# Fitting a minibinder to a carbohydrate-binding domain

A lone tryptophan stands out in this binding site, surrounded by histidines, charged side chains and greasy patches on neighbouring loops and strands. The target is a carbohydrate-binding domain-containing protein from Lentisphaerota, possibly just one domain of it. Nothing here is measured in a laboratory: all structures and binding outcomes are computed.

Target sequence: MKNYRIAHIEKDFIPSADFNAPVWKNIKPLIIDIWPWHKPEEPQVHYAEVKLLYSRINIYLRYLVKEKYILARTIVPQGKVHLDSCVEFFVSPNSNGYFNFEFNCIGSIHLGYRQDRNTGKFVDIEDIKGIKIATSLQKGKAIEEAIASPEEGYIVEYSVPLKLFAKYSECGIPEKETIWKANFYKCGDNLPNPSWGVWSNVITQTPDFHRPEFFGEIIFD

Starting minibinder: EKKWTEAEKKEAERLAQLMIDAVEGGEDLNRFQLNAHFLGISEDVLYLAMKLVYEKHPELDDSR

Predicted structure:
């Protein structure tokens, strides 16, 4: 079973999407490097990593992606960001359901709370507004056709108030040694040569990220 | 939860039907949303319209 320990920080910070932000310097990444369904001859994605931190108030995520092309047509909440260059965090604080945090490379968010692929609801727009989002690409600027990705890659970084998880899942605020079930994904269905990467392996015939039974563990250190 | 005005609900319902019609006609939903945003439709109304689309047609919420 895949697991990742989320380091604790005392002082909250504003996501910056800075490649050299000191707060992330010594944090071990997890790697999105499993391609369960198909690895094209010419890979679209070269590298995808995630770092996580948490404080008393927030969980923080930082993705670094190196891929051949980027695309981002979605600029408003709840669009189909999975068609764009997209990074994802699916997380079950408990057995009541899971959140699907999905972000394209310019910071547009699709976020629900679900029991399965077909059953769930959008997270309320006012709760989404509490998520602080930064991107190394110009935030909110559409990339209407696929273009070459920067050689250094791009960053999507965000913070989520821990109270958001408690509101929807009726979980406690996580503390040291709390364990949540989670997976991390990389996709982009409209990219040239699309592929679907996972952190914890998914055993299905076709790409399907909505599989809590395949989630790994994230452990609040 | 956000309390929606009647004007917001009416506009969102109109947009949701336009989105459904566009998808049935083969149009890219992301392109529709982008165009609507550039025409000045508020982010809150677009959120509600998307919510209504997915409530009526859950199969369109096809994230992997």
């Amino acid at each position: 079973m895949k697991n990742y320990r989320i380091a604790h920080i005392e002082k909250d910070f504003i996501p910056s999407a800075d490649f050299n932000a000191p707060v992330w310097k010594n944090i071990k990444p997890l790697i999105i490097d499993i391609w369960p369904w198909h690895k094209p001859e010419e890979p679209q994605v070269h590298y995808a990593e995630v770092k996580l931190l948490y404080s008393r108030i927030n969980i923080y995520l930082r993705y670094l992606v190196k891929e051949k092309y980027i695309l981002a047509r979605t600029i408003v909440p709840q669009g189909k960001v999975h068609l764009d260059s997209c990074v994802e965090f699916f997380v079950s604080p408990n057995s009541n359901g899971y959140f699907n945090f999905e972000f394209n490379c310019i910071g547009s968010i699709h976020l629900g709370y679900r029991q399965d692929r077909n059953t769930g609801k959008f997270v309320d727009i006012e709760d989404i507004k509490g998520i602080k989002i930064a991107t190394s690409l110009q935030k909110g600027k559409a990339i209407e056709e696929a273009i070459a990705s920067p050689e250094e890659g791009y960053i999507v970084e965000y913070s989520v108030p821990l109270k958001l998880f408690a509101k929807y899942s009726e979980c406690g605020i996580p503390e040291k040694e709390t364990i949540w079930k989670a997976n991390f994904y990389k996709c982009g269905d409209n990219l040239p040569n699309p592929s679907w990467g996972v952190w914890s392996n998914v055993i299905t015939q076709t790409p399907d990220f909505h599989r809590p039974e395949f989630f790994g563990e994230i452990i609040f250190d | 939860e956000k309390k929606w005005t009647e004007a917001e609900k009416k506009e969102a319902e109109r947009l949701a039907q336009l989105m459904i019609d566009a998808v049935e006609g083969g149009e890219d939903l992301n392109r529709f949303q982008l165009n609507a945003h550039f025409l000045g439709i508020s982010e809150d109304v677009l959120y509600l319209a998307m919510k209504l689309v997915y409530e009526k047609h859950p199969e369109l919420d096809d994230s992997r």

Residues numbered up to 64 below belong to the binder, and all higher numbers belong to the target. Each design is made from, and compared with, the working design, meaning the best so far.

## Helix 3 and the tail

Is Y47R bad news for binding? Yes, predicted binding suffers badly. Tyr47, in the binder's helix 3, packs against the target's Gln78, Phe122 and Ile125 and hydrogen-bonds to the backbone of Val123. With arginine, no reliable bound arrangement emerges. A flexible, charged chain is probably a poor substitute for a broad ring on this partly greasy surface.

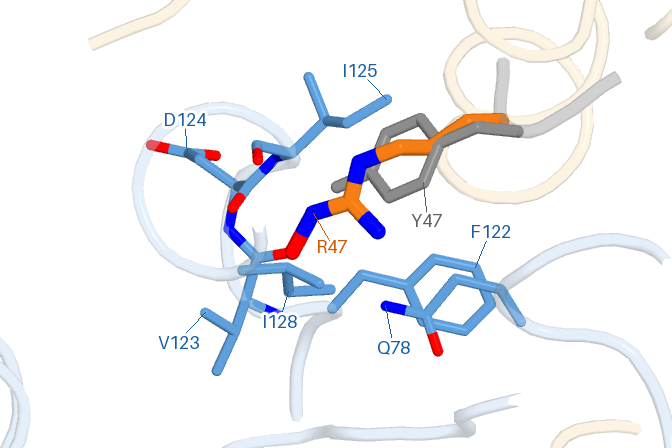
Y47R beside the target's Gln78, Phe122, Val123 and Ile125, with the old side chain gray, the new one orange and target residues blue. Throughout, dashed lines are the polar contacts of just the one model drawn; a bond that most other predictions lack is treated as absent in the text.

Would you agree that M50Y+K51E makes a better binder? No, predicted binding is about equal. In helix 3, Tyr50 keeps methionine's contact with Gln78 and adds Gly79, while Glu51 rests on Phe122 as lysine does. Gln33 also gains hydrogen bonds to the target's backbone, to no net benefit. The tolerated charge reversal suggests that position 51 contributes mainly through its carbon atoms.

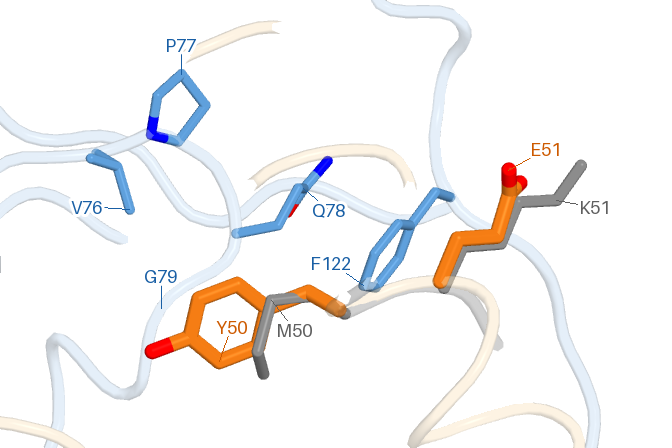
M50Y+K51E with the target's Gln78, Gly79 and Phe122.

Is the binder worse after S63D? No, it is expected to bind about the same. This tail residue keeps its hydrogen bonds to His210 and, through its backbone, to Arg117. It loses the packing on His82, and a hydrogen bond to Glu102 gives way to a close approach of like charges. That looks unfavorable, and the contacts do not explain why it costs so little.

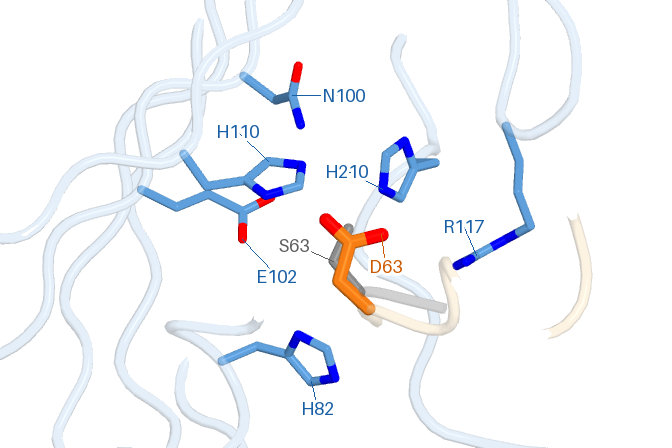
S63D among the target's His82, Glu102, Arg117 and His210.

## The helices against the loop from Arg73 to Lys80

Does R31Q+L46M improve binding? Yes, the predicted improvement is large, and this becomes the working design. Arg31, in helix 2, forms a salt bridge with Glu145 but sits close to the like-charged Arg73, whereas Gln31 has no lasting target contact. Met46 packs on Val76 just as leucine does, and Gln33 gains hydrogen bonds to the loop's backbone. Relief of repulsion may outweigh the lost salt bridges at Arg31 and Asp28, but neither mutation is tested alone.

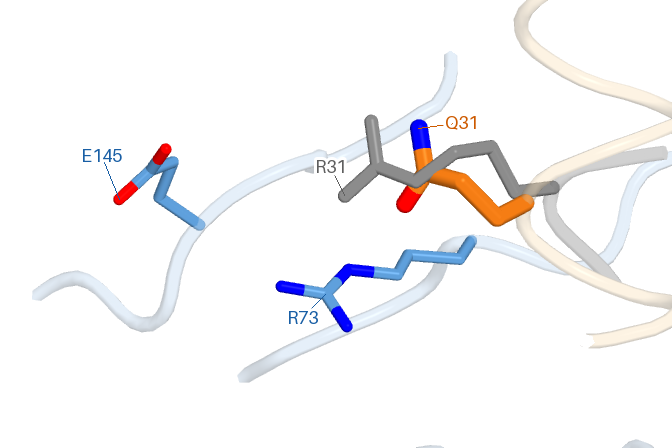
R31Q near the target's Arg73 and Glu145.

With L34F+E43N, is binding tightened or loosened? Greatly loosened, by the look of the prediction. Beforehand, Leu34 in helix 2 lies against Arg73 and Glu144, and Glu43 in helix 3 only grazes Pro77. The variant cannot be placed on the target with confidence, so it is unclear whether the added bulk, the lost charge or their combination is responsible.

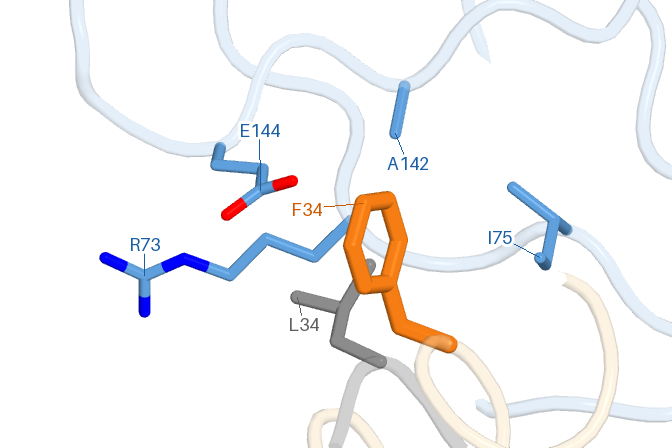
L34F, laid onto the earlier design's pose, with the target's Arg73, Ile75, Ala142 and Glu144.

Does L34M+M46L spell trouble for binding? Yes, modelled binding weakens. Met34 stays on Arg73 and trades Glu144 for Ile75, while the restored Leu46 still touches Val76. Gln33 loses its hydrogen bonds to the loop's backbone. The helices may be seated less well, though gaining those same bonds did not lift M50Y+K51E.

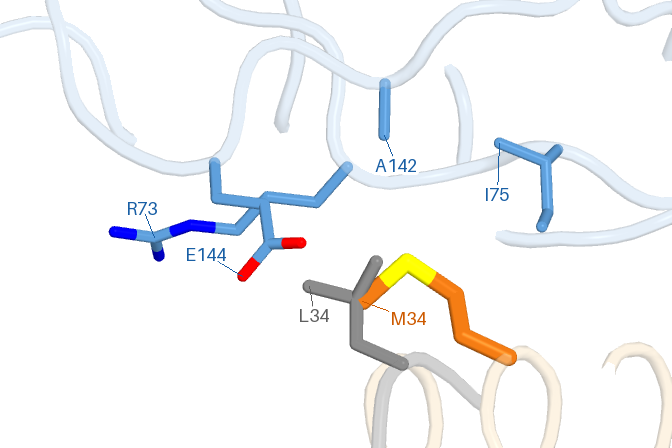
L34M with the target's Arg73, Ile75, Ala142 and Glu144.

Is it fair to claim that N30M binds better? No, it is predicted to bind far worse. Asn30, in helix 2, hydrogen-bonds to Thr74 and to the backbone of Lys80, and the methionine variant finds no convincing pose. A longer, nonpolar side chain probably fits badly in this close, polar spot.

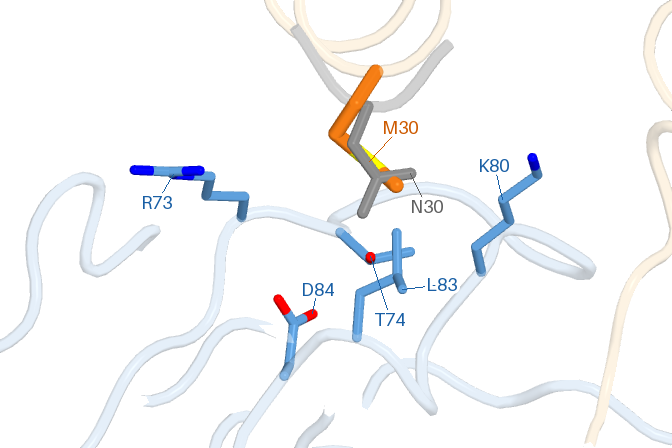
N30M near the target's Thr74 and Lys80.

Does E43Y+Y47L leave a worse binder? Yes, much worse in the computation, with no dependable bound structure. Glu43 has only its faint contact with Pro77 to lose. Tyr47, however, spreads over Pro77, Gln78, Phe122, Asp124, Ile125 and Ile128 and bonds to the Val123 backbone. Losing that ring and hydroxyl is the likelier cause, although a bulky Tyr43 could contribute.

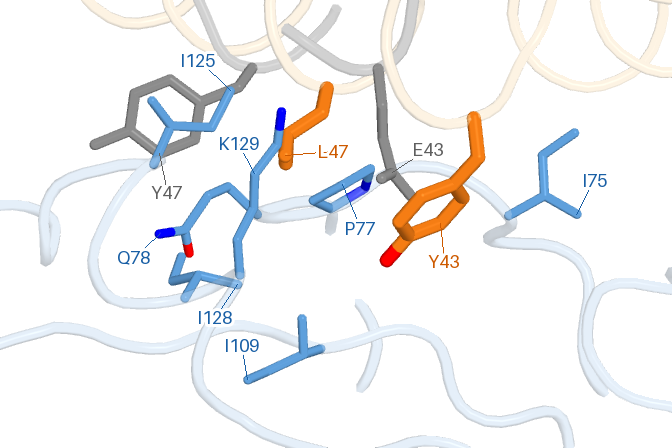
E43Y+Y47L with the target's Pro77, Gln78, Ile125 and Ile128.

Does Q33A+L34F represent an improvement? Yes, predicted binding improves, and both mutations join the working design. Ala33 gives up glutamine's hydrogen bonds to the loop's backbone and simply packs on Val76. Phe34 keeps leucine's contact with Glu144 and exchanges Arg73 for the nonpolar Ile75 and Ala142. Since L34F fares poorly alongside E43N, context evidently matters, and the small alanine may let the ring settle.

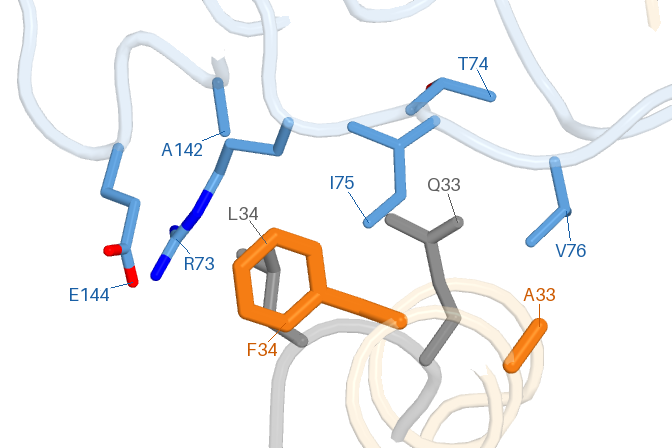
Q33A+L34F against the target's Ile75, Val76, Ala142 and Glu144.

## Helix 2, Tyr54 and the chain ends

Does Q31K+R64L tighten or loosen the grip? It seems to loosen it sharply in the model. Neither glutamine nor lysine at 31 holds a steady target contact. The terminal Arg64 pairs with Asp189 and packs on Pro207 and the site's tryptophan, Trp196, whereas Leu64 makes only backbone hydrogen bonds, to Arg117 and His210. The lost tail contacts plausibly matter, but so might returning a positive charge to position 31.

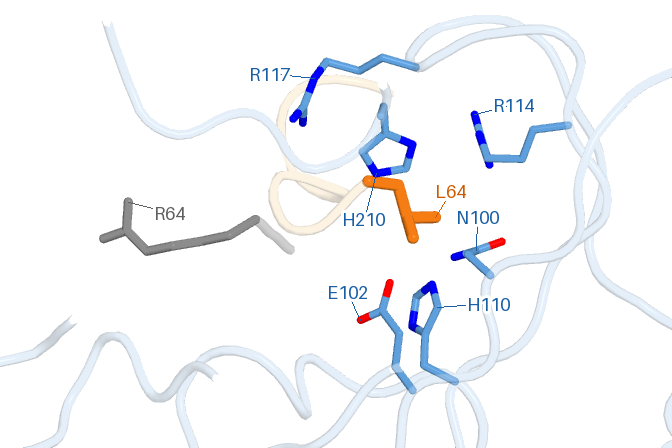
R64L, with the old binder laid onto the new pose, near the target's Glu102, Arg114, Arg117 and His210.

Is N30P+R64P bad news for binding? No, the prediction is neutral, and the working design stands. Pro30 loses asparagine's hydrogen bonds, while Phe32 and Asn35 pick up contacts with the same target loop. Pro64 forfeits the Asp189 salt bridge but, unlike leucine, stays on Trp196 and Pro207, and also packs on His82 and Phe209. Neither original side chain is indispensable, then, perhaps because new contacts compensate.

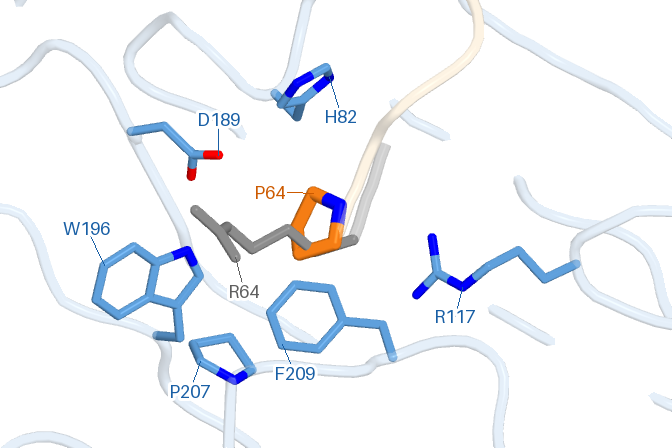
R64P with the target's His82, Asp189, Trp196, Pro207 and Phe209.

Would you agree that N30S+Y54D is the better binder? No, it is expected to be far worse, and its placement is uncertain. Serine may be too short to reproduce Asn30's bonds to Thr74 and Lys80. Aspartate removes the Tyr54 ring, which lies on Phe122 while the residue hydrogen-bonds to the Gln78 backbone. Either loss could be responsible.

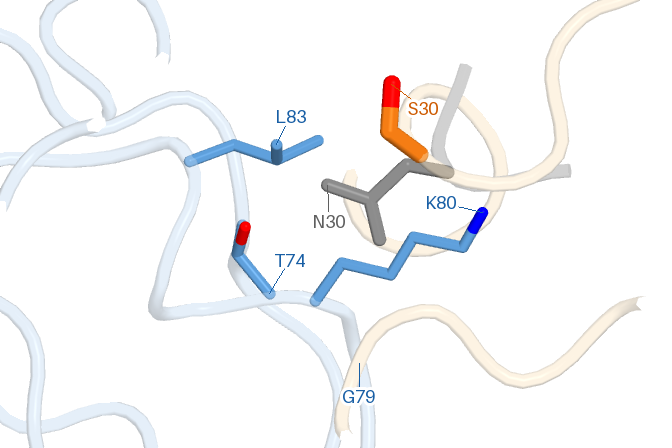
N30S, laid onto the earlier design's pose, near the target's Thr74, Gly79 and Lys80.

Is the binder worse after E1M? No, computed binding is about the same, so the mutation is not kept. Glu1 sits near the like-charged Asp124, and methionine removes that repulsion but only brushes Asp124 and Lys167. A loose chain end probably has little influence either way.

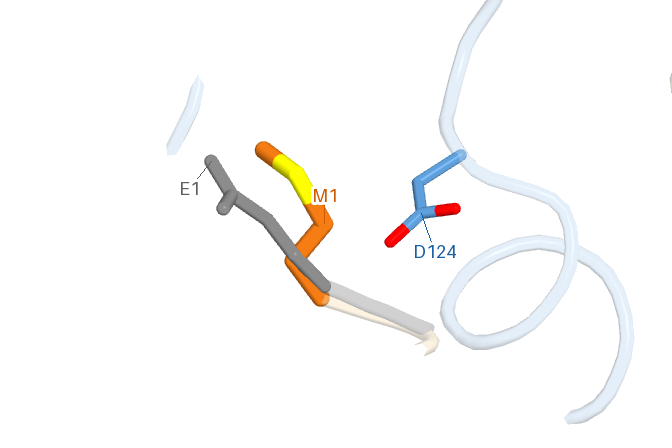
E1M beside the target's Asp124.

## Helix 3 between Val76 and Phe122

Does K51V improve binding? Yes, it brings a predicted improvement and enters the working design. Both lysine and valine pack on Phe122, but a compact, nonpolar group probably suits that ring better than the long, charged lysine or the glutamate tried earlier. Glu1 and Lys2 also gain contacts with Asp124, and Glu43 packs on Pro77.

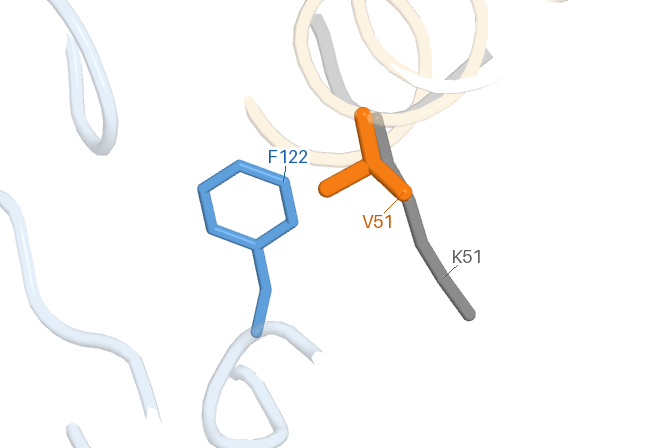
K51V against the target's Phe122.

With M46S+Y47L, is binding tightened or loosened? Much loosened, judging by the prediction. Ser46 touches Pro77 in place of methionine's Val76. Leu47 reaches Pro77, Ile125 and Ile128, but loses Gln78, Asp124 and the hydrogen bond to Val123, and the binder's first residues lose contacts too. Serine may share the blame, yet the pattern suggests that greasiness alone cannot replace Tyr47.

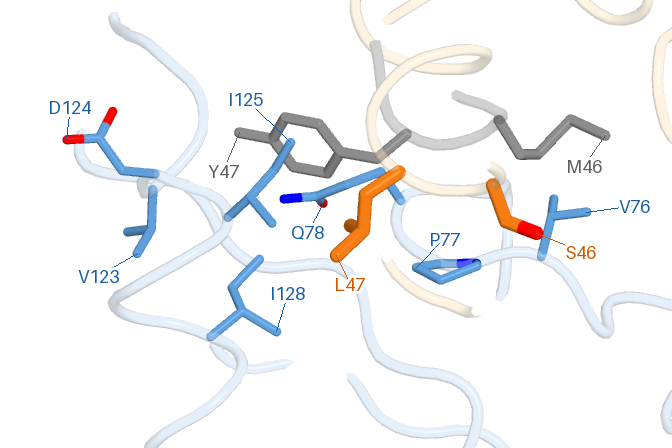
M46S+Y47L with the target's Val76, Pro77, Gln78, Val123 and Ile125.

Is M50L bad news for binding? Yes, predicted binding drops. Met50 spans Val76 and Gln78, whereas leucine reaches only Gln78. Ala33 also slips off Val76, although His37 gains a contact there. Reach may be what counts, since the larger tyrosine is tolerated in M50Y+K51E.

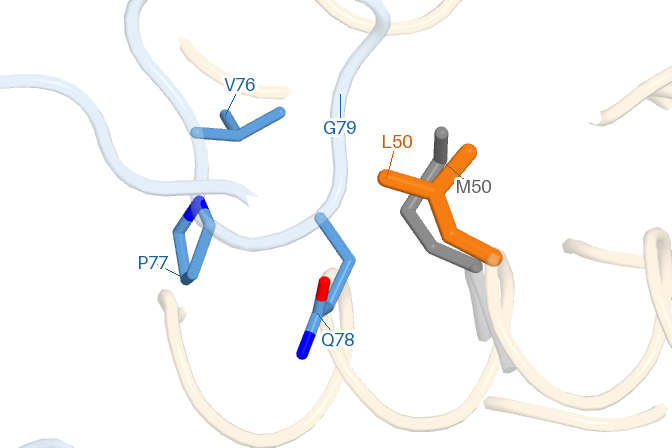
M50L near the target's Val76 and Gln78.

## What this target wants

The best design overall carries R31Q+Q33A+L34F+L46M+K51V. It is predicted to bind far better than the starting binder, with a confidently modelled interface.

Final sequence: EKKWTEAEKKEAERLAQLMIDAVEGGEDLNQFAFNAHFLGISEDVMYLAMVLVYEKHPELDDSR

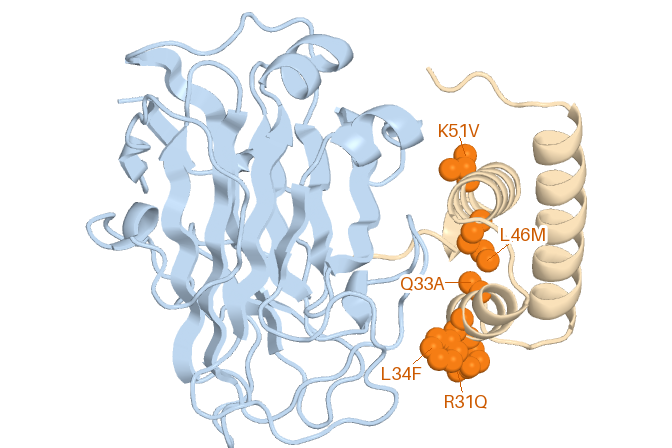
The whole final complex, with the target pale blue, the binder pale orange and side chains that differ from the start as orange spheres.

In helix 3, the predictions favor tyrosine at 47, packed between Gln78 and Ile125 and bonded to the Val123 backbone. Every design that replaces it fares far worse. Around it they favor methionines at 46 and 50 on Val76, a small nonpolar valine at 51, and retaining Tyr54 against Phe122.

In helix 2, they favor a neutral residue at 31 and a small Ala33 paired with an aromatic Phe34, though the evidence for each comes from double mutations. Asn30 suits its polar spot, and proline is tolerated there in combination with Pro64. In the tail, the better-faring residues at 64, arginine and proline, both pack on Trp196 and Pro207, while positions 1 and 63 accept the changes tried.

The predictions argue against methionine at 30, leucine at 50 and loss of the Tyr47 ring. More tentatively, they discourage positive charge near Arg73, replacing Glu43, and any tail that lets go of Trp196.